Student: The target is a YciI family protein from Actinomycetaceae, possibly just one domain of it. Its sequence is: MGDNADMGFYVIQYRYPADLKFLVEDFRPGHRTHMRKLQAEGKLVSSGFLHDATFDGGLLLVRADSAQEAREYLEGDPFYEHDLMDELTVLSWVPTLGPDAPGFDTTFPTFD

The starting nanobody is: QVQLQESGGGLVQPGGSLRLSCAASGDIFNIRISGWYRQAPGHQRELVAVKTGSGFEYYTESVKGRFTISRDNARKMVYLQMNSLKPEDTAVYYCNAKVQTTSGFVQRLEKYWGQGTQVTVSS

Predicted starting complex, target first:
């Protein structure tokens, strides 16, 4: 039996403020620099743009020891430092199915 | 519960100055991103100025060099200094802020609007 807070994966999701998207674009190069730093440190698995008719934002898949550590990865990101991350959430992510699920090597709950 | 209240609007002649204030009340640790918007009759509300939590400032082109946004976190105040006012600055001005209610990591900022204050620039 392992600790549920063991090294794992976390999804960080946020929304761009609708009225300040022009600032998001101004700070995107610095944000991308921060993401490349996390990637070089082995902390960023993937990042991407989220979009629908009423939502533009980002999703980061990161590897961390805890949700607290995952949240700390945002320190120094211009999007976070300038408060351009609305509706920010950090959730533990445990892959279940898909061709890439075995490659993540995480512990799944046992279901009866 | 957090509330925002603007003050300092009024009637002023072209070339004059006004200072708008926005008082934030309630359980507030910090005011983070804050801004001023304005709406003239028959027009959509437009961004005038914003100041981010890190202190970066943006101004819409028509007010650059004339308006200055500032923030006093100790007093929980946001200000807009408006100089060299023009008739086209006539509008209702709204304060907007996202506030941090606890210390530490900021996962959620709550967004609030004031009720507005009228600025009229008329000869």
């Amino acid at each position: 039996m392992g600790d549920n807070a063991d090294m794992g994966f976390y999804v960080i999701q946020y929304r761009y403020p609708a009225d300040l998207k022009f600032l998001v674009e101004d700070f995107r190069p610095g944000h991308r620099t921060h993401m490349r730093k996390l990637q070089a440190e082995g902390k960023l698995v993937s990042s991407g743009f989220l979009h629908d008719a009423t939502f533009d934002g980002g999703l980061l898949l990161v590897r961390a020891d805890s949700a607290q550590e995952a949240r700390e990865y945002l320190e120094g990101d211009p999007f976070y430092e300038h408060d351009l991350m609305d509706e920010l959430t950090v959730l533990s992510w445990v892959p279940t199915l898909g061709p890439d699920a075995p490659g993540f090597d995480t512990t799944f709950p046992t279901f009866d | 519960q957090v509330q925002l209240q603007e003050s300092g609007g009024g009637l002023v002649q072209p070339g004059g100055s006004l200072r708008l204030s926005c008082a934030a009340s309630g359980d507030i640790f910090n005011i983070r991103i804050s801004g001023w918007y304005r709406q003239a009759p028959g027009h959509q509300r437009e961004l005038v100025a914003v100041k981010t939590g890190s202190g970066f400032e943006y101004y819409t082109e028509s007010v650059k060099g004339r308006f200055t946004i500032s923030r006093d976190n100790a007093r929980k105040m946001v200000y807009l200094q408006m100089n060299s006012l023009k008739p086209e600055d006539t509008a209702v001005y709204y304060c907007n802020a996202k506030v941090q209610t606890t210390s530490g990591f900021v996962q959620r900022l709550e967004k609030y609007w004031g009720q507005g204050t009228q600025v009229t620039v008329s000869s």

Where is the site?

Tutor: It spans helices, loops and strands, with hydrophobic target residues such as L20, F22 and L88 alongside acidic D19, D83 and D86. Numbering is sequential along each chain, not an antibody scheme. All structures and binding effects here are model predictions, and experiments might disagree.

Student: Round 1 changes the binder with I33→H in CDR1 and Q107→F in CDR3. How does it fare?

Tutor: It ranks far worse than the start, with no reliable pose. I33 rests against the target's L20 and D83, while Q107 only grazes its L88. Polar histidine may suit that leucine poorly, but either change could be responsible.

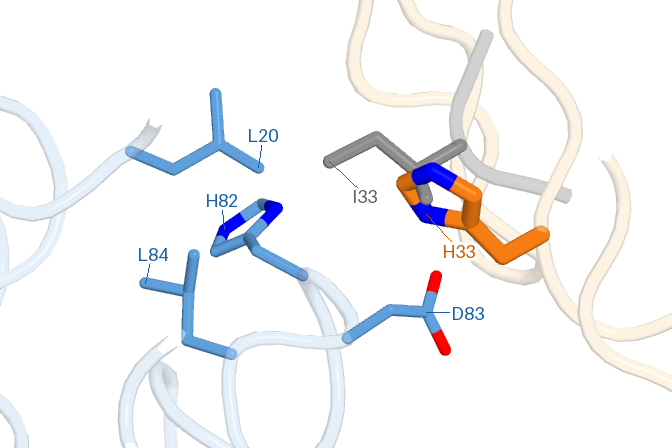
I33→H beside target L20, H82, D83 and L84, with the old side chain gray, the new one orange and target residues blue. In every panel, a dashed line is a polar contact in that particular model; the text counts only contacts that most of the models share.

Student: What about Y58→L in CDR2 with K98→E in CDR3?

Tutor: The pair comes out far behind in the prediction, and its placement is uncertain. Y58 lies against target F22, and K98 forms a salt bridge with target D86. Glutamate could turn that attraction into repulsion, though losing the ring may also matter.

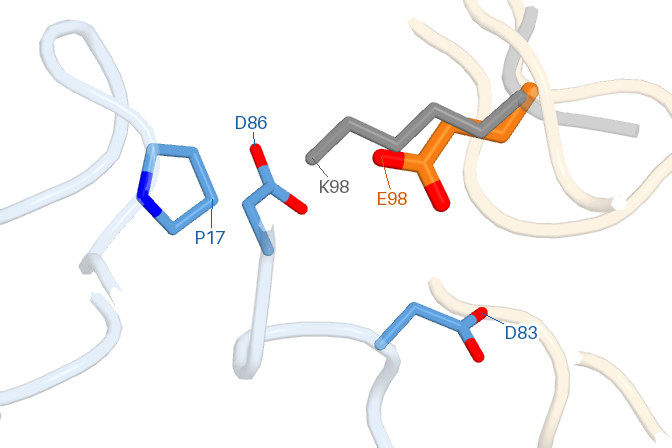
K98→E with target P17, D83 and D86.

Student: And V106→T, in CDR3?

Tutor: It ranks about level, so the start remains the running best. Valine brushes target L88. Similarly sized threonine also skims R71, T89 and V90, while binder F105 loses its packing on L88.

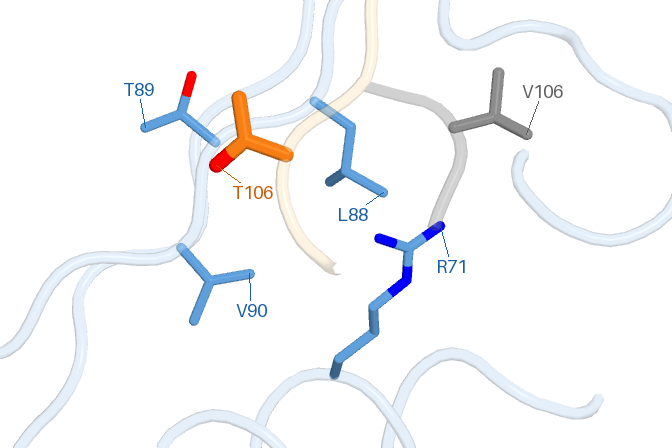
V106→T near target R71, L88, T89 and V90, with the old binder overlaid on the new pose.

Student: Suppose V106→T comes with its neighbor F105→L?

Tutor: That ranks higher and becomes the running best. F105 sits against the target's R71, Y80 and L88, whereas leucine settles against its helix at A67, Q68 and R71. Binder L109 gains packing on target D86, though binder T52 loses its hydrogen bond to H82. Since threonine alone is neutral, the smaller leucine probably drives the gain, perhaps by letting CDR3 reseat.

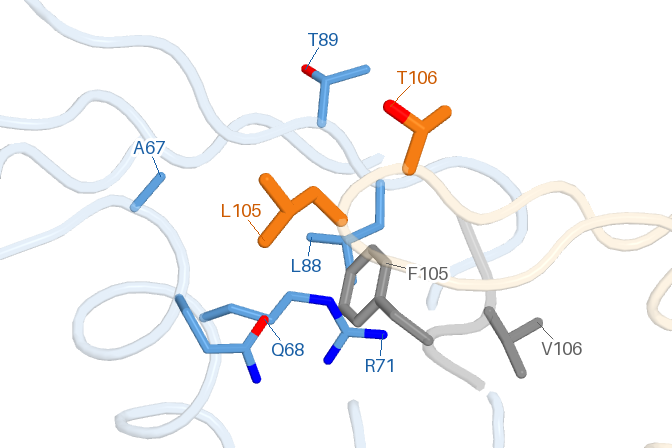
F105→L and V106→T with target A67, Q68, R71, L88 and T89, the old binder overlaid on the new pose.

Student: Next come Y58→S and, in CDR3, L109→I.

Tutor: They rank much lower, without a dependable pose. Serine removes the ring that meets target F22. L109 packs against target D83 and D86 and pairs backbones with D86, an arrangement that isoleucine's branch near the backbone might disturb.

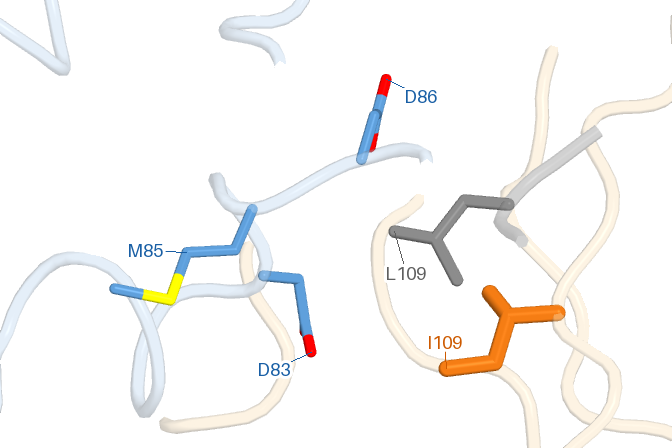
L109→I with target D83, M85 and D86.

Student: What do G53→T and F56→W do in CDR2?

Tutor: The ranking hardly moves, so neither is kept. Position 53 trades a backbone hydrogen bond to target D83 for a glancing touch. F56 contacts the target's L23, F27 and H82, but bulkier tryptophan retains only F27. Binder K98 and K111 lose salt bridges, while L105 gains a backbone bond to target V90, perhaps in compensation.

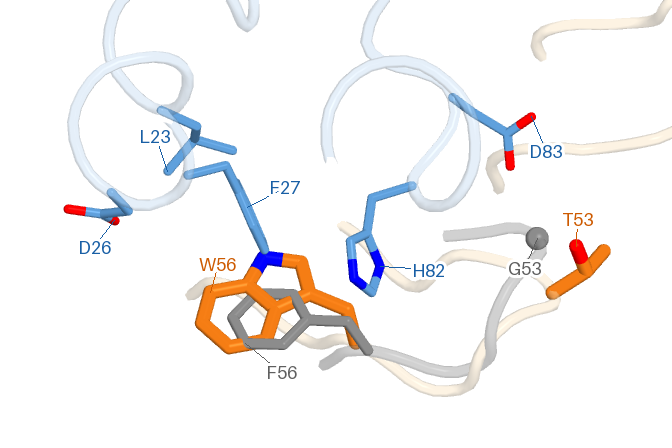
F56→W and G53→T with target L23, D26, F27, H82 and D83.

Student: How about Q100→R in CDR3?

Tutor: It ranks about the same and is left out. Glutamine has no lasting contact, while arginine lies against target Y80 and forms a salt bridge with D83. CDR3 gains hydrogen bonds too, but binder I33 leaves target L20 and G53 loses its bond to D83, so gains and losses may cancel.

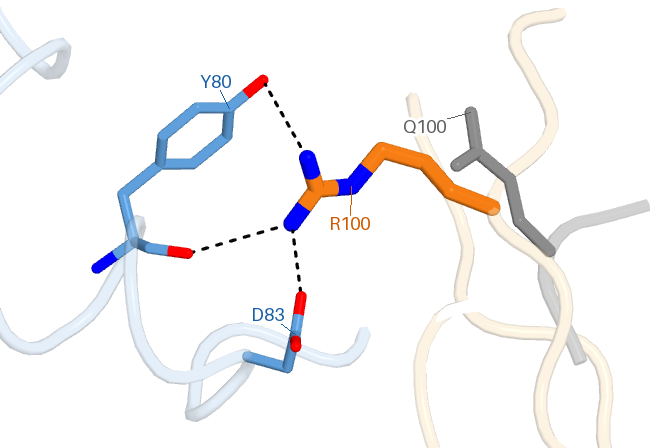
Q100→R with target Y80 and D83.

Student: And Q107→I?

Tutor: This is expected to help, and it joins the running best. Glutamine by now packs against target L88 and hydrogen-bonds to it backbone to backbone. Isoleucine keeps both and adds target Y80. A hydrophobic, strand-favoring side chain plausibly suits this spot, even though framework Y37 loses its hydrogen bond to target D19.

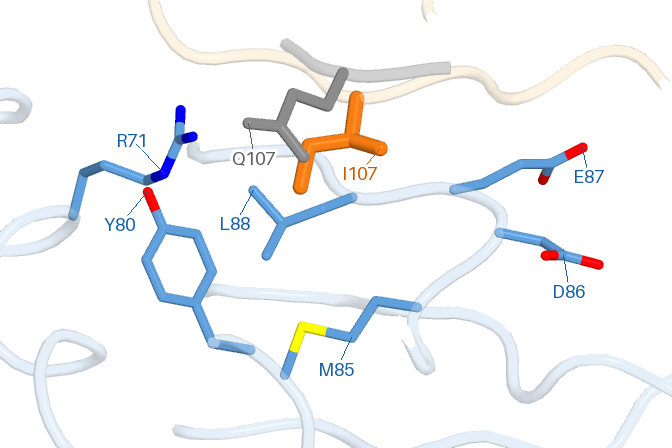
Q107→I with target R71, Y80, M85, D86, E87 and L88.

Student: What happens next door, with R108→W?

Tutor: It is expected to hurt badly. Arginine only brushes target D86, and tryptophan packs against E87. The contacts don't explain the drop, though swapping a positive charge for a large ring beside two acids may be costly.

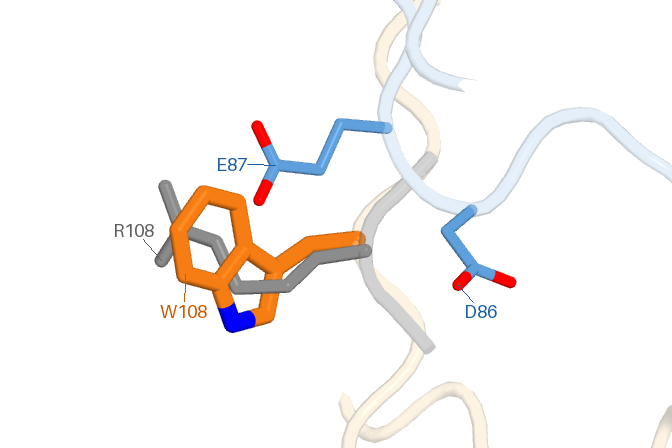
R108→W with target D86 and E87.

Student: What of Y58→H on its own?

Tutor: Its rank is essentially unchanged, and tyrosine stays. Both rings lie against target F22 and L23, which suggests a smaller aromatic side chain can do the same job.

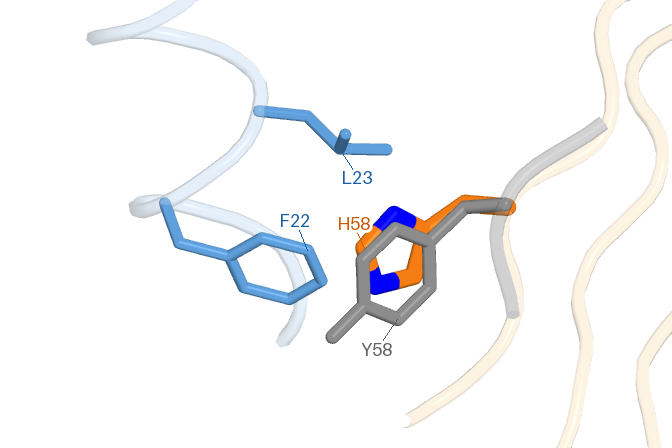
Y58→H with target F22 and L23.

Student: Now take R32→Y in CDR1 with K98→S.

Tutor: Together they rank far lower. Tyrosine still touches target D83 but gives up arginine's salt bridge. Serine loses lysine's bridges to target D19 and D86 and finds no stable partner. Removing positive charge from this acidic surface is the likely cost, though each change's share is unknown.

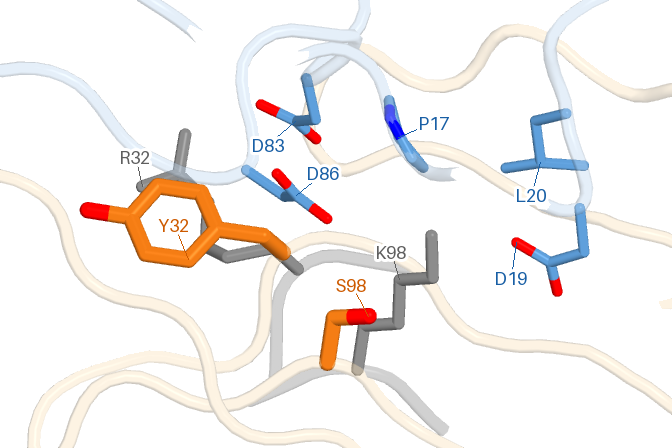
K98→S and R32→Y with target P17, D19, L20, D83 and D86.

Student: How do L105→F and K111→E, both in CDR3, compare?

Tutor: They come out behind in the prediction. Phenylalanine keeps leucine's packing and backbone bond with target R71 but loses A67 and Q68. Glutamate replaces a salt bridge to target D19 with a nearby like charge, and binder K98 loses its bridge to D86. Both changes could contribute.

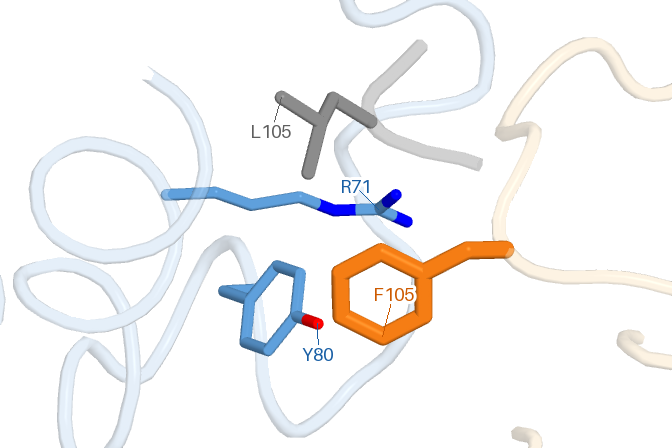
L105→F with target R71 and Y80, the old binder overlaid on the new pose.

Student: And Y58→R with K98→R?

Tutor: That combination ranks much worse. R58 still meets target F22 and L23 and adds a salt bridge to D26. R98 keeps the bridges to target D19 and D86 and adds packing on P17. These contacts leave the result unexplained, so extra salt bridges are no guarantee.

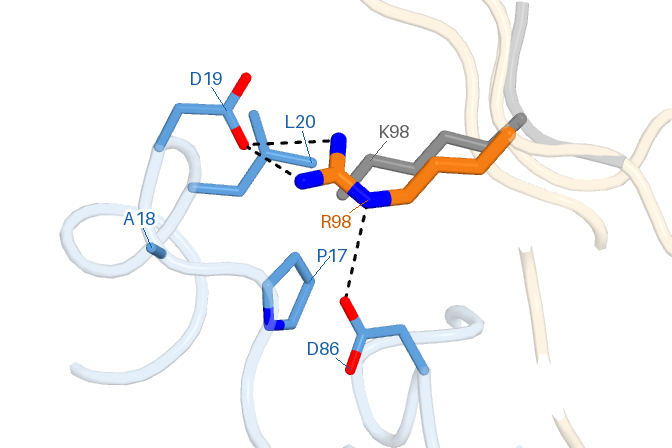
K98→R with target P17, A18, D19, L20 and D86.

Student: What about S54→A in CDR2 with K111→R?

Tutor: The pair ranks lower. Serine hydrogen-bonds to target H82. Alanine loses that bond, although it packs against E81 and H82 and makes a backbone bond with E81. Arginine preserves the bridge to target D19, so the missing hydroxyl is a plausible but unproven cause.

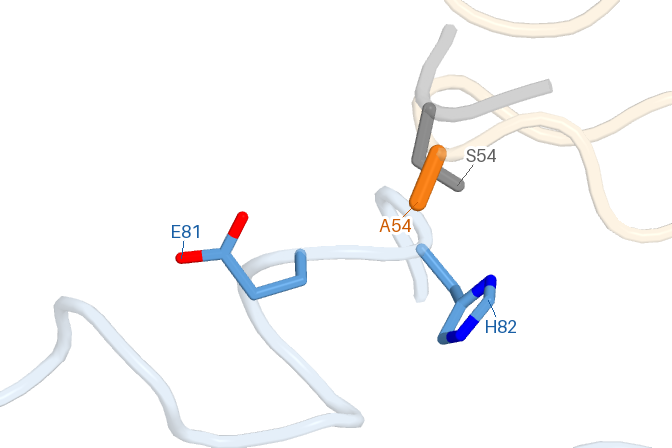
S54→A with target E81 and H82.

Student: Then S54→L with L105→H?

Tutor: These are expected to hurt. L54 lies against target E81 and H82, again without serine's hydrogen bond. H105 leaves the target's helix at A67, Q68 and R71 for L91 and a backbone bond with V90, and binder I107 loses target Y80. Either change might account for the decline.

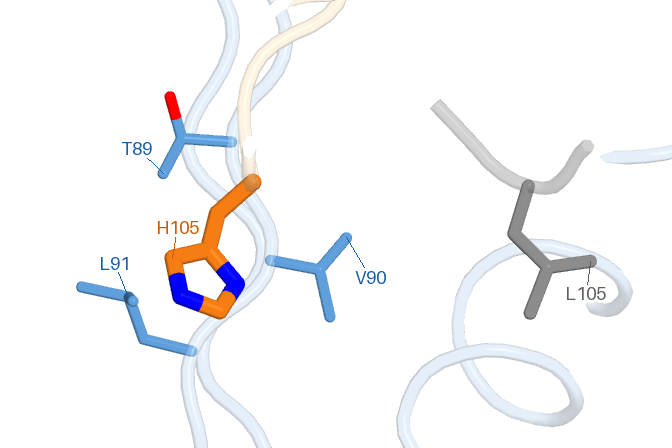
L105→H with target T89, V90 and L91, the old binder overlaid on the new pose.

Student: How does T52→K in CDR2 fare with L105→F?

Tutor: It falls far behind in the prediction, with no trustworthy pose. T52 rests against target H82, and L105 against the helix. Phenylalanine at 105 gives a pose in earlier designs, so suspicion falls on placing a charged lysine by H82.

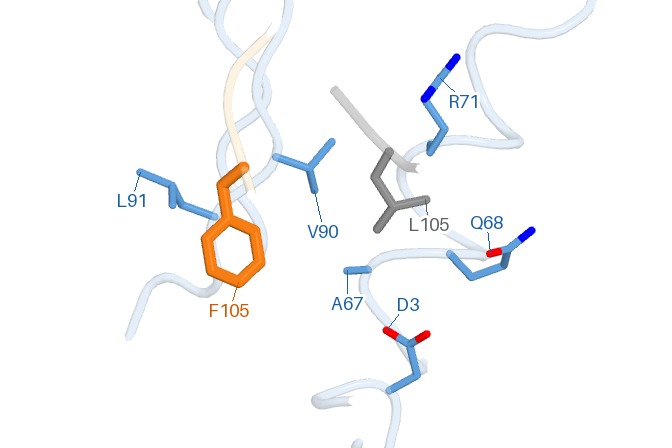
L105→F with target D3, A67, Q68, R71, V90 and L91, the variant overlaid on the earlier design's pose.

Student: And T52→M with G53→A?

Tutor: This ranks better and becomes the running best. Methionine packs against target H82 as threonine does, while alanine loses glycine's backbone bond to target D83 and merely grazes it. Binder T106 gains packing on target T89, and F56 loses H82. Flexible, uncharged methionine may fit better, but neither change is tested alone.

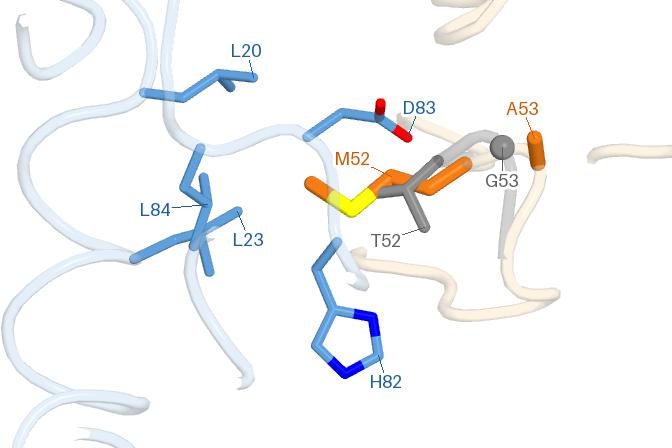
T52→M and G53→A with target L20, L23, H82, D83 and L84.

Student: Which design is best overall?

Tutor: That one, which ranks far higher than the start and has a confidently predicted interface. It carries T52→M, G53→A, F105→L, V106→T and Q107→I: QVQLQESGGGLVQPGGSLRLSCAASGDIFNIRISGWYRQAPGHQRELVAVKMASGFEYYTESVKGRFTISRDNARKMVYLQMNSLKPEDTAVYYCNAKVQTTSGLTIRLEKYWGQGTQVTVSS

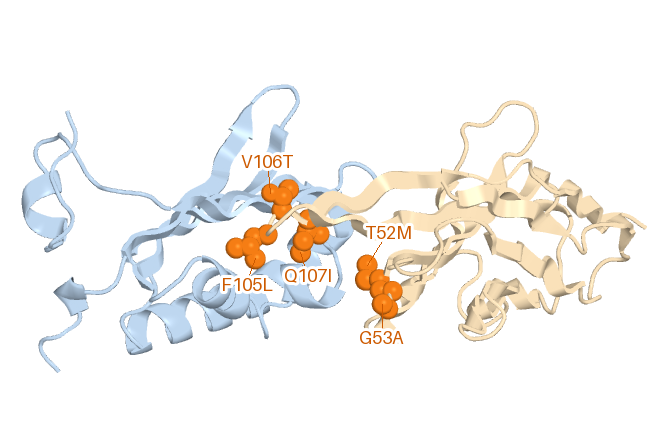
The final complex, with the target pale blue, the binder pale orange and side chains that differ from the start as orange spheres.

Student: So what does this target want from a binder?

Tutor: The predictions favor a CDR3 whose backbone pairs with the target's D86 and L88, through binder L109 and I107, with leucine at 105 against the target's helix. They favor keeping binder R32, K98 and K111 opposite the target's acidic D83, D86 and D19, and R108 beside its E87.

Elsewhere they favor binder I33 against target L20, and aromatic rings at 56 and 58 over the target's F22, L23 and F27. At target H82, they favor an uncharged side chain at binder 52 and serine's hydrogen bond from 54.

They argue against tryptophan at 108 and, less certainly because those changes come in pairs, against acids at 98 or 111, lysine at 52, rings at 105 and losing the ring at 58.